The target is a DNA-packaging protein from Eubacteriales.

Target sequence: MIGLLGSLRFRVNRKQVLTFNNFKRDVSATWNTIDRIGMKPLTEFGGAQLQKVTLEITLDASLGVKPRKLISAIDNMIETGEVNELIIGKKVVGKNKWVITKTSQEWNVILRGGELYRATLNVSLQEYV

Starting minibinder: SNLEKEYGPPPSSGDEFDQALYLYLRAPGIPYNSPKAKRIRKLVKRVKKEIKEKGIKVTEDIEDYIFFNVLDAWEGKDFDVDDVMKEIEKLQ

In silico complex, binder last:
């Protein structure tokens, strides 16, 4: 099993393939410089920033997923501000929970009658403290 | 901690599988010590016993299969130990 984002399951087996690619995690902090005449500037720790994660999900009906259903669930998580833990393998990611702040959705294959067969989602997560 | 009050304490003496099971229940918000979760965990204990009795080597594929059956059982699907064991034997 690849992971969980709340109730959203990322798994590979004979019945279903729902994975993500290009997982990127950004951990950052601000540092301030204080200028001085004739000397190198001083540096001051300005604090840690909220962590961010981006990842790409392929939703493919040929791989045992229902793309419209999963998109509706993810849209609802965004619109309600749902806060979830992110687990990869058997480990929690980070010290805090996460929210989906946006998705960028590409509806790649739409069948006759408007059925969504394949989509690519770029998902943005932010740490929730 | 407030997290332990909400989800119950993590297992103090369980093996690595039991620690992972706690996380997999906690992530979707399943209360680990609820009566329903306890019934499901008892079924998992039976599966682990049969795996040991049959000498089956526990792989990541077998662990994943058990974890997803636990999540499915929480959603109201049947958890039949005999059916689960038949599929586990195929994953060897």
């Amino acid at each position: 099993m690849i992971g969980l984002l709340g109730s959203l399951r990322f798994r590979v087996n004979r019945k279903q393939v729902l994975t993500f690619n290009n997982f990127k995690r950004d951990v950052s902090a601000t540092w301030n410089t204080i200028d001085r005449i004739g000397m190198k500037p001083l540096t001051e720790f300005g604090g840690a920033q909220l962590q961010k994660v981006t990842l790409e999900i392929t939703l493919d009906a040929s791989l045992g997923v229902k793309p419209r259903k999963l998109i509706s669930a993810i849209d609802n998580m965004i619109e309600t501000g749902e806060v979830n833990e992110l687990i990869i393998g058997k480990k929690v990611v980070g010290k805090n929970k996460w929210v989906i702040t946006k998705t960028s959705q590409e509806w790649n294959v739409i069948l006759r009658g408007g059925e969504l067969y394949r989509a690519t989602l770029n998902v943005s997560l932010q740490e929730y403290v | 901690s407030n997290l332990e009050k909400e989800y119950g304490p993590p297992p103090s003496s369980g093996d690595e599988f039991d620690q992972a099971l706690y996380l997999y229940l906690r992530a979707p918000g399943i209360p680990y010590n609820s009566p329903k979760a306890k019934r499901i965990r008892k079924l998992v204990k039976r599966v682990k016993k049969e795996i040991k009795e049959k000498g089956i080597k526990v792989t990541e594929d077998i662990e994943d299969y058990i974890f997803f059956n636990v999540l499915d059982a929480w959603e109201g699907k049947d958890f039949d130990v005999d059916d689960v064991m038949k599929e586990i034997e195929k994953l060897q």

The binding outcomes here are judged from the interfaces of predicted structures, so both are computed rather than measured.

The first mutant carries A27E, in the binder's second helix. Its parent, the starting design, has no reliable placement on the target, so A27 has no known partners. I'm tempted to drop this mutant. Would that mean missing a better binder?

Result: No, drop it; predicted binding declines. The placement stays uncertain, so contacts cannot say why.

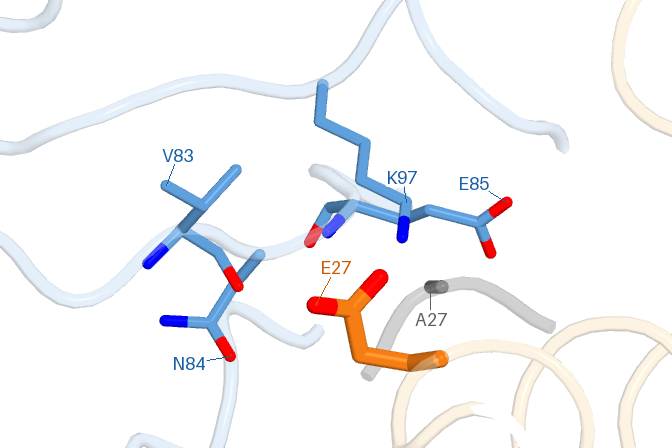
A27E near target E85 and K97, with the old binder laid onto the new pose, the old side chain gray, the new one orange and target residues blue. Throughout, dashed lines are the polar contacts of just the one model drawn; only those that persist from model to model count as bonds in the text.

Next come L3T in the first helix and E63A in the fourth, again with no known partners. Is this a stronger binder than the parent, or a weaker one?

Result: A weaker one, by prediction. Shrinking a leucine and removing a charge leaves the docking unresolved.

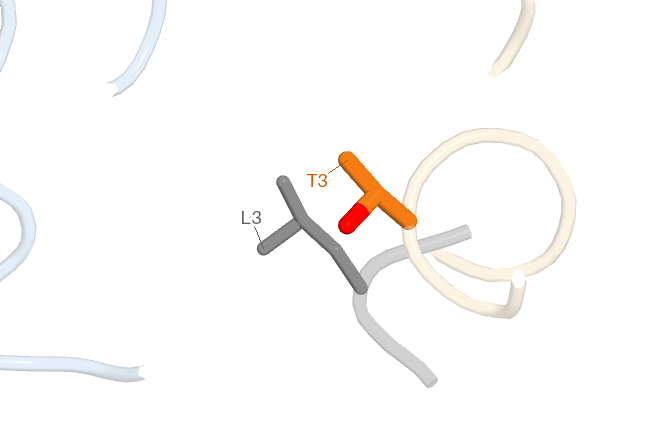
L3T, with the old binder laid onto the new pose and no target residue close enough to draw.

L71F puts an aromatic ring on the fourth helix, where the leucine's contacts are unknown. Is it expected to increase affinity?

Result: No; a decrease is expected. The ring alone produces no dependable interface.

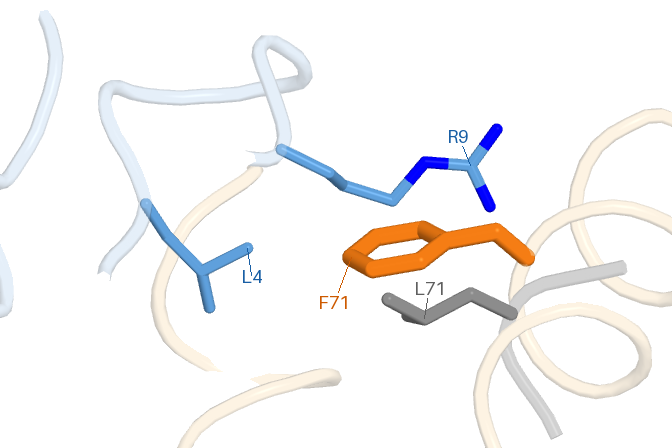
L71F beside target L4 and R9.

L3P and A27W put proline and a bulky tryptophan at two helical positions without assigned contacts. How should this mutant rank against the parent?

Result: Below it in predicted binding, still without a settled pose. Proline may disturb the first helix, but the two effects cannot be separated.

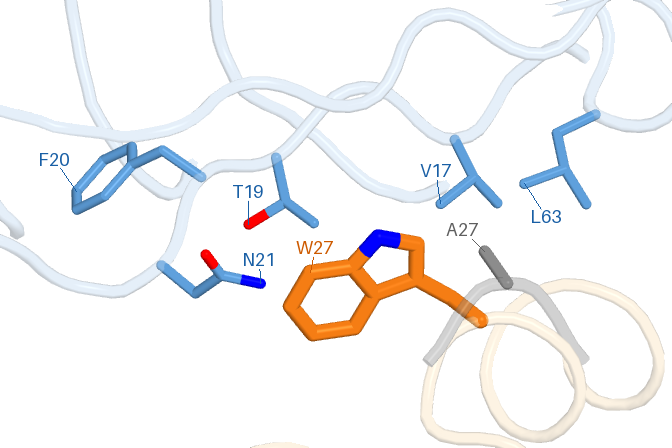
A27W near target T19, F20 and N21, with the old binder laid onto the new pose.

R26Y trades a second-helix arginine, its partners undefined, for a neutral aromatic. Would dropping it mean missing a better binder?

Result: No; modelled binding declines. There is still no trustworthy interface to interpret.

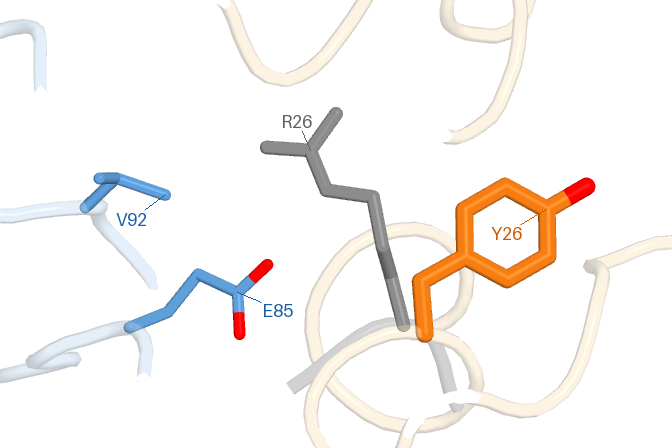
R26Y beside target E85 and V92.

F68D and L71Y replace two hydrophobic residues a turn apart on the fourth helix, neither with established contacts. Stronger than the parent, or weaker?

Result: Far stronger in the prediction, and this mutant becomes the parent. A defined interface appears: binder D68 forms a salt bridge with target R11 and a hydrogen bond to N13, while binder Y71 rests against target M1 and R9. A carboxylate suits the arginine and amide on this strand, and a ring can lie along methionine and arginine side chains. Together they plausibly anchor the helix, though neither change is tested alone.

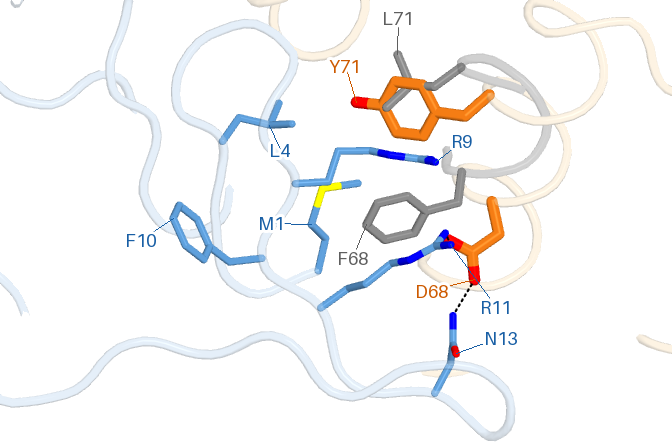
F68D and L71Y with target M1, R9, R11 and N13.

In this parent, binder L3 grazes target E85 and K97, and binder R26 forms a salt bridge with that same E85. Are L3A and R26N together expected to increase affinity?

Result: No; a large decrease is expected, and the pose becomes unreliable. Neutral asparagine cannot keep the salt bridge, a likely cost, although trimming the leucine may also matter.

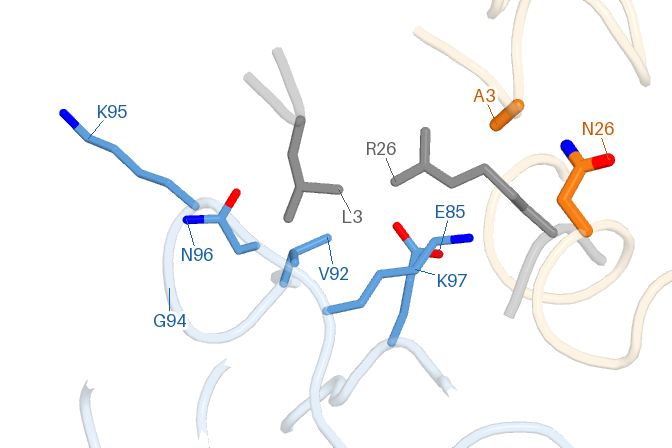
L3A and R26N near target E85 and K97, with the mutant laid onto the earlier design's pose.

L3I alters that same lightly touching leucine, while L23P replaces a second-helix leucine lying against target V92. Where does the pair rank against the parent?

Result: Far below in predicted binding, with no clear docking. Proline probably disrupts both the helix and a hydrophobic contact, but the share due to L3I is unknown.

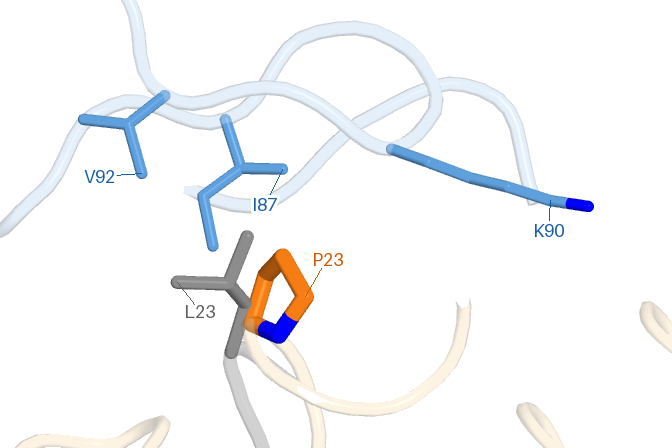
L23P beside target I87, K90 and V92.

L3K, on its own, puts a positive charge where leucine brushes target E85 and K97. Suppose I drop it: do I miss a better binder?

Result: No; computed binding declines. Binder K3 finds no lasting partner. Elsewhere, binder L23 gains packing with target I87 and K90, and binder D68 a salt bridge with target R9, but binder Y24 loses its hydrogen bond to the backbone of target G89. That loss may outweigh the gains; added contacts need not make a better interface.

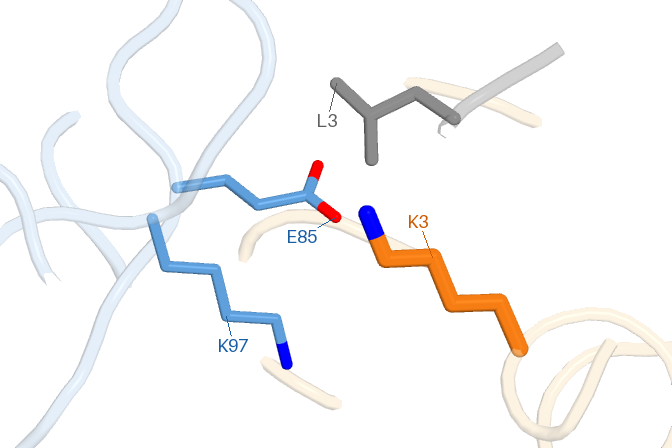
L3K near target E85 and K97, with the old binder laid onto the new pose.

Binder E16, on the second helix, lies against target K90, and binder L23 against target V92. Do E16L and L23M make a stronger binder or a weaker one?

Result: A much weaker one, as modelled, with no dependable pose. Losing a negative charge beside lysine could be responsible, as could exchanging leucine's branched shape for flexible methionine.

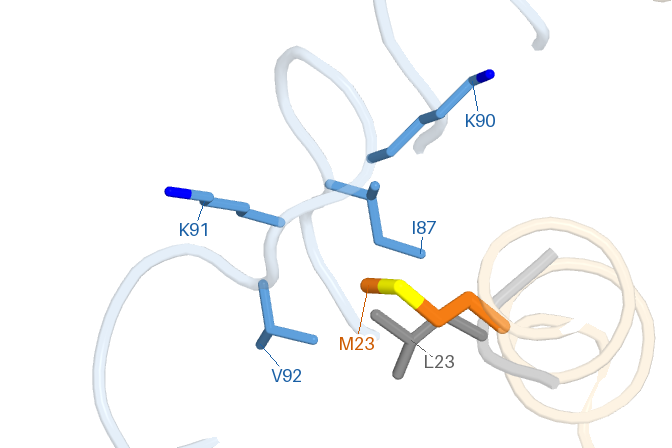
L23M among target I87, K90, K91 and V92.

Binder A27 nestles against target L4 and I87, while binder D68 engages target R11 and N13. Should we expect A27P with D68H to raise affinity?

Result: No; a steep fall is expected, and the docking becomes uncertain. Histidine lacks the negative charge for the salt bridge, and proline may distort the second helix. Either could be enough.

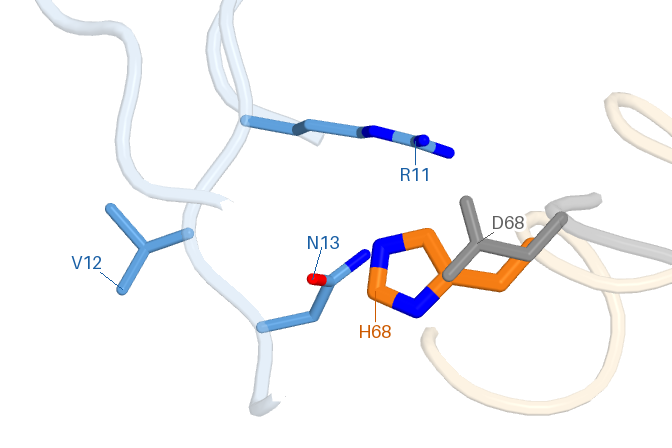
D68H near target R11 and N13, with the mutant laid onto the earlier design's pose.

P28N changes a loop proline that touches target S7 and hydrogen-bonds to it through the backbone. With it, D68V replaces the partner of target R11 and N13. How does this mutant rank?

Result: Far below the parent in the prediction, without a reliable placement. Valine can make neither of aspartate's polar interactions, and asparagine may loosen the loop.

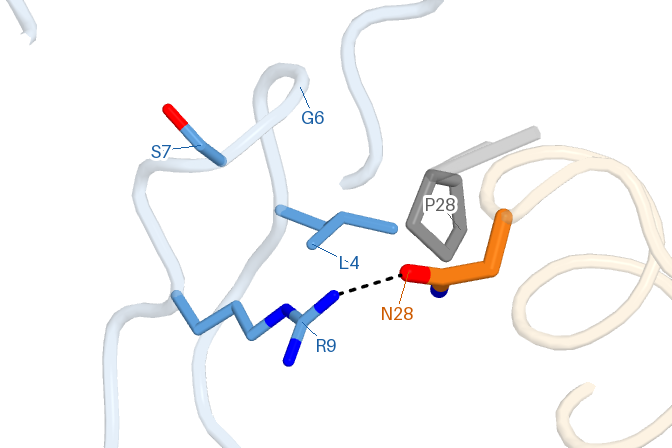
P28N with target L4, G6, S7 and R9.

G29Q adds a side chain to a loop position that has no consistent target contact. I'm tempted to skip it. Would I miss a better binder?

Result: No; predicted binding drops sharply and the pose is no longer clear. The parent's contacts don't explain this.

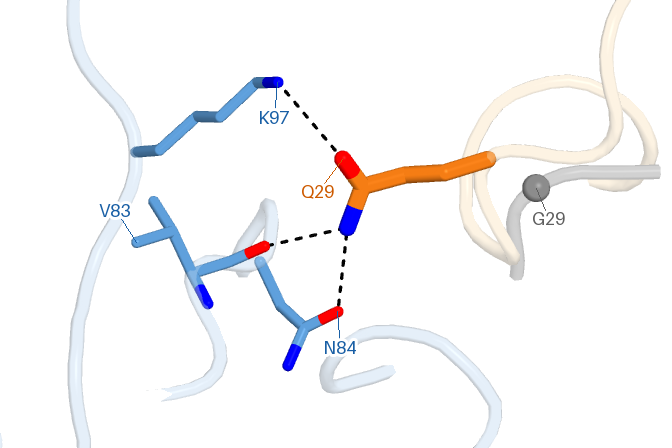
G29Q near target V83, N84 and K97.

F67I replaces a fourth-helix phenylalanine that only skims target M1. Which describes it better, stronger than the parent or weaker?

Result: Stronger, by prediction, and F67I is carried forward. Isoleucine also just skims target M1, while binder L3 now packs against target K97. The smaller side chain may let the binder settle differently, since the local contact offers no explanation.

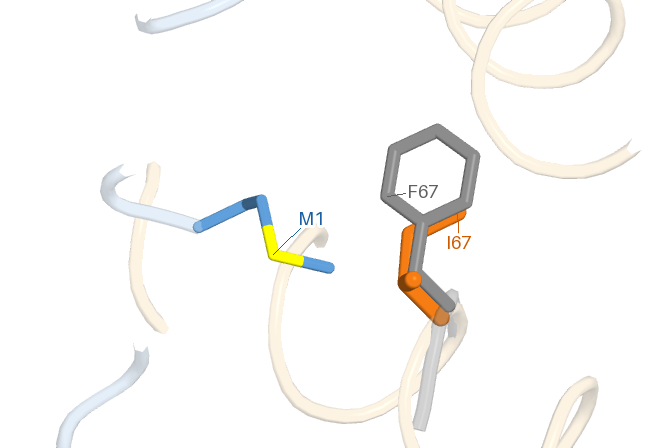
F67I beside target M1.

E16D shortens the acidic side chain resting on target K90, and L23E puts a negative charge where leucine meets target V92. Is affinity expected to increase?

Result: No; a large decrease is expected, and the binder loses its defined placement. A carboxylate is probably a poor neighbour for nonpolar valine, and aspartate may reach the lysine less easily. The pair cannot tell us how the cost divides.

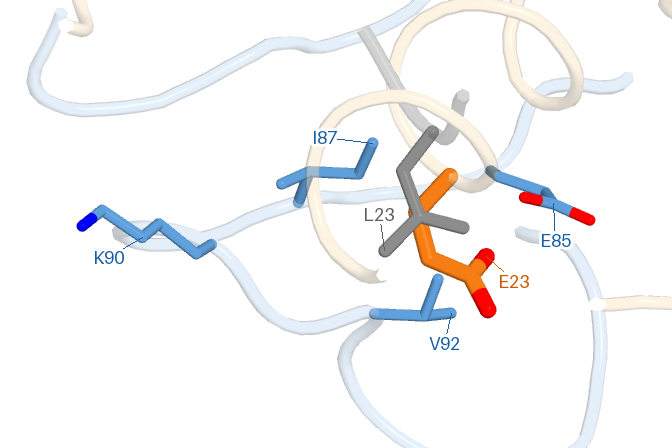
L23E among target E85, I87, K90 and V92.

D68L and Y71L put leucines where aspartate meets target R11 and N13 and tyrosine meets target M1 and R9. How should this mutant rank against the parent?

Result: Far below it in modelled binding, with no defined docking left. Both positions are nonpolar again, as in the starting design. This supports the pair's role as an anchor without showing which matters more.

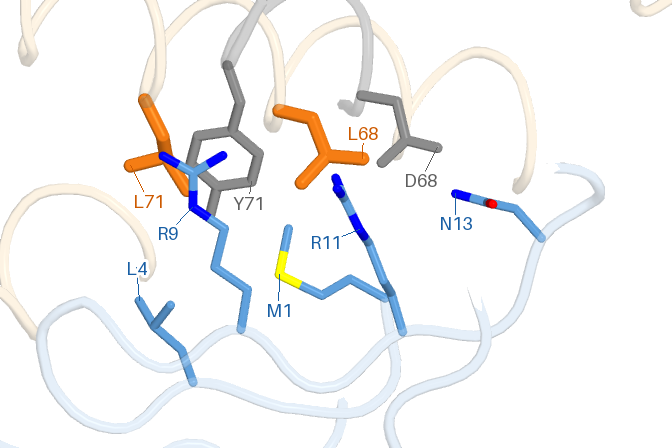
D68L and Y71L with target M1, R9, R11 and N13.

S12T and G29Q alter two binder loop positions, neither in regular contact with the target. I'm tempted to drop this mutant. Would that mean missing a better binder?

Result: Yes, keep it; it is predicted to bind better and becomes the parent. Binder T12 still has no steady partner, and binder Q29 only grazes target N84. Further off, binder L3 gains packing with target K95 and N96, plus a hydrogen bond between its backbone and that of K95, so the loop changes may act indirectly. Recall that G29Q alone fares far worse in the earlier parent. Here both S12T and F67I accompany it, and either could account for the difference.

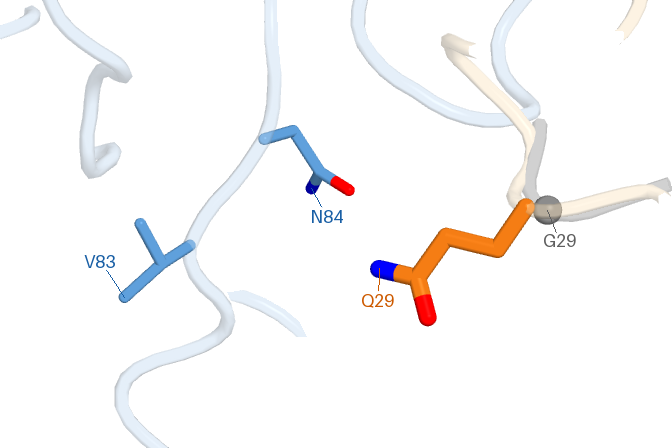
G29Q beside target V83 and N84.

E16R reverses the charge of a glutamate that, in this parent, both lies against target K90 and forms a salt bridge with it. A stronger binder than the parent, or a weaker one?

Result: A far weaker one in the prediction, with no trustworthy pose. Arginine beside lysine likely turns attraction into repulsion. Since this change comes alone, it points to position 16 itself as important.

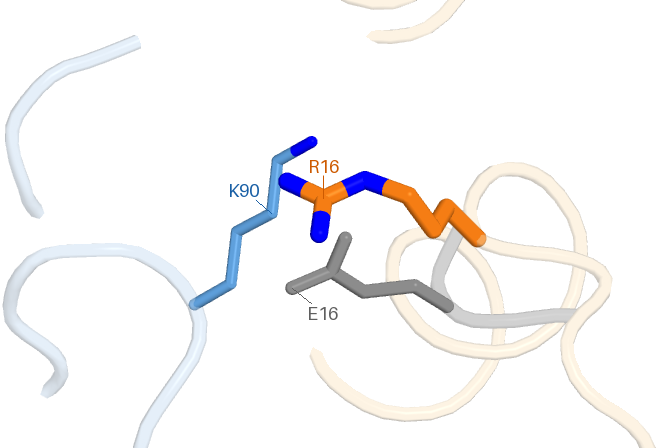
E16R beside target K90.

L23R puts a long, positively charged side chain in place of the leucine resting on target V92. Is it expected to increase affinity?

Result: No; a large decrease is expected, and the docking is unresolved. Arginine probably spoils a nonpolar contact and brings positive charge near target K90 and K91. Mutants with proline, methionine or glutamate here also fall far behind, which fits a preference for leucine's shape as well as its hydrophobicity, though each of those carries a second change.

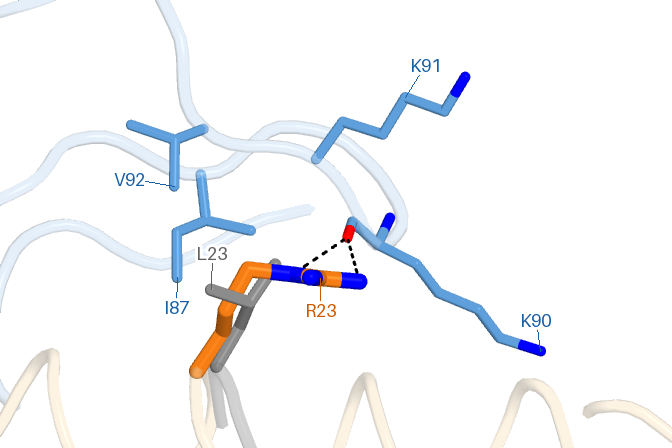
L23R among target I87, K90, K91 and V92.

The best design overall carries S12T, G29Q, F67I, F68D and L71Y. It is predicted to bind far better than the starting design, and its interface is modelled with confidence.

Final sequence: SNLEKEYGPPPTSGDEFDQALYLYLRAPQIPYNSPKAKRIRKLVKRVKKEIKEKGIKVTEDIEDYIIDNVYDAWEGKDFDVDDVMKEIEKLQ

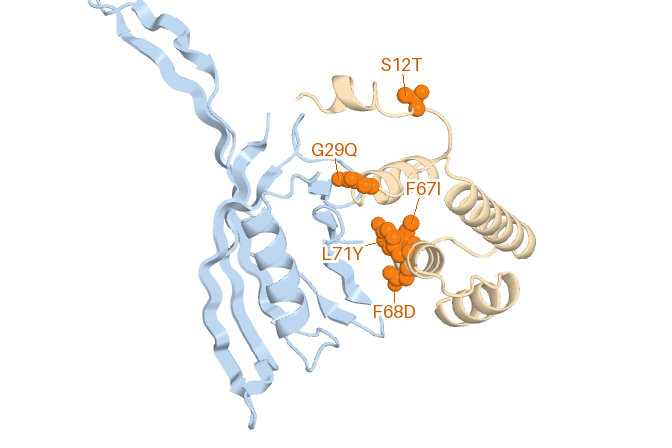
The whole final complex, with the target pale blue, the binder pale orange and the side chains that differ from the start as orange spheres.

So what does this target want from a binder? On the fourth helix, the predictions favor aspartate at 68, facing target R11 and N13, together with tyrosine at 71 against target M1 and R9. On the second helix, they favor glutamate at 16 for target K90, leucine at 23 for target V92 and arginine at 26 for target E85. Alongside these, binder Y24 lies against target M1 and L4 and hydrogen-bonds to the backbone of target G89, the small binder A27 fits against target I87, and binder P28 meets target S7. On the first helix, leucine at 3 nestles against target E85 and the loop from K95 to K97.

Much of this target surface is positively charged, and the final model pairs it with further acids: binder E6 with target K97, binder E63 with target K90, and binder E87 with target R14. Their individual contributions are untested.

The predictions disfavor positive charge at binder positions 3, 16 and 23. On the less direct evidence of paired changes, they also disfavor losing the carboxylate at 68 or putting proline into the contacting helices. Positions at the edge of the interface, such as 29 and 67, can matter despite making little contact, and a change there is best judged in the particular design that will carry it.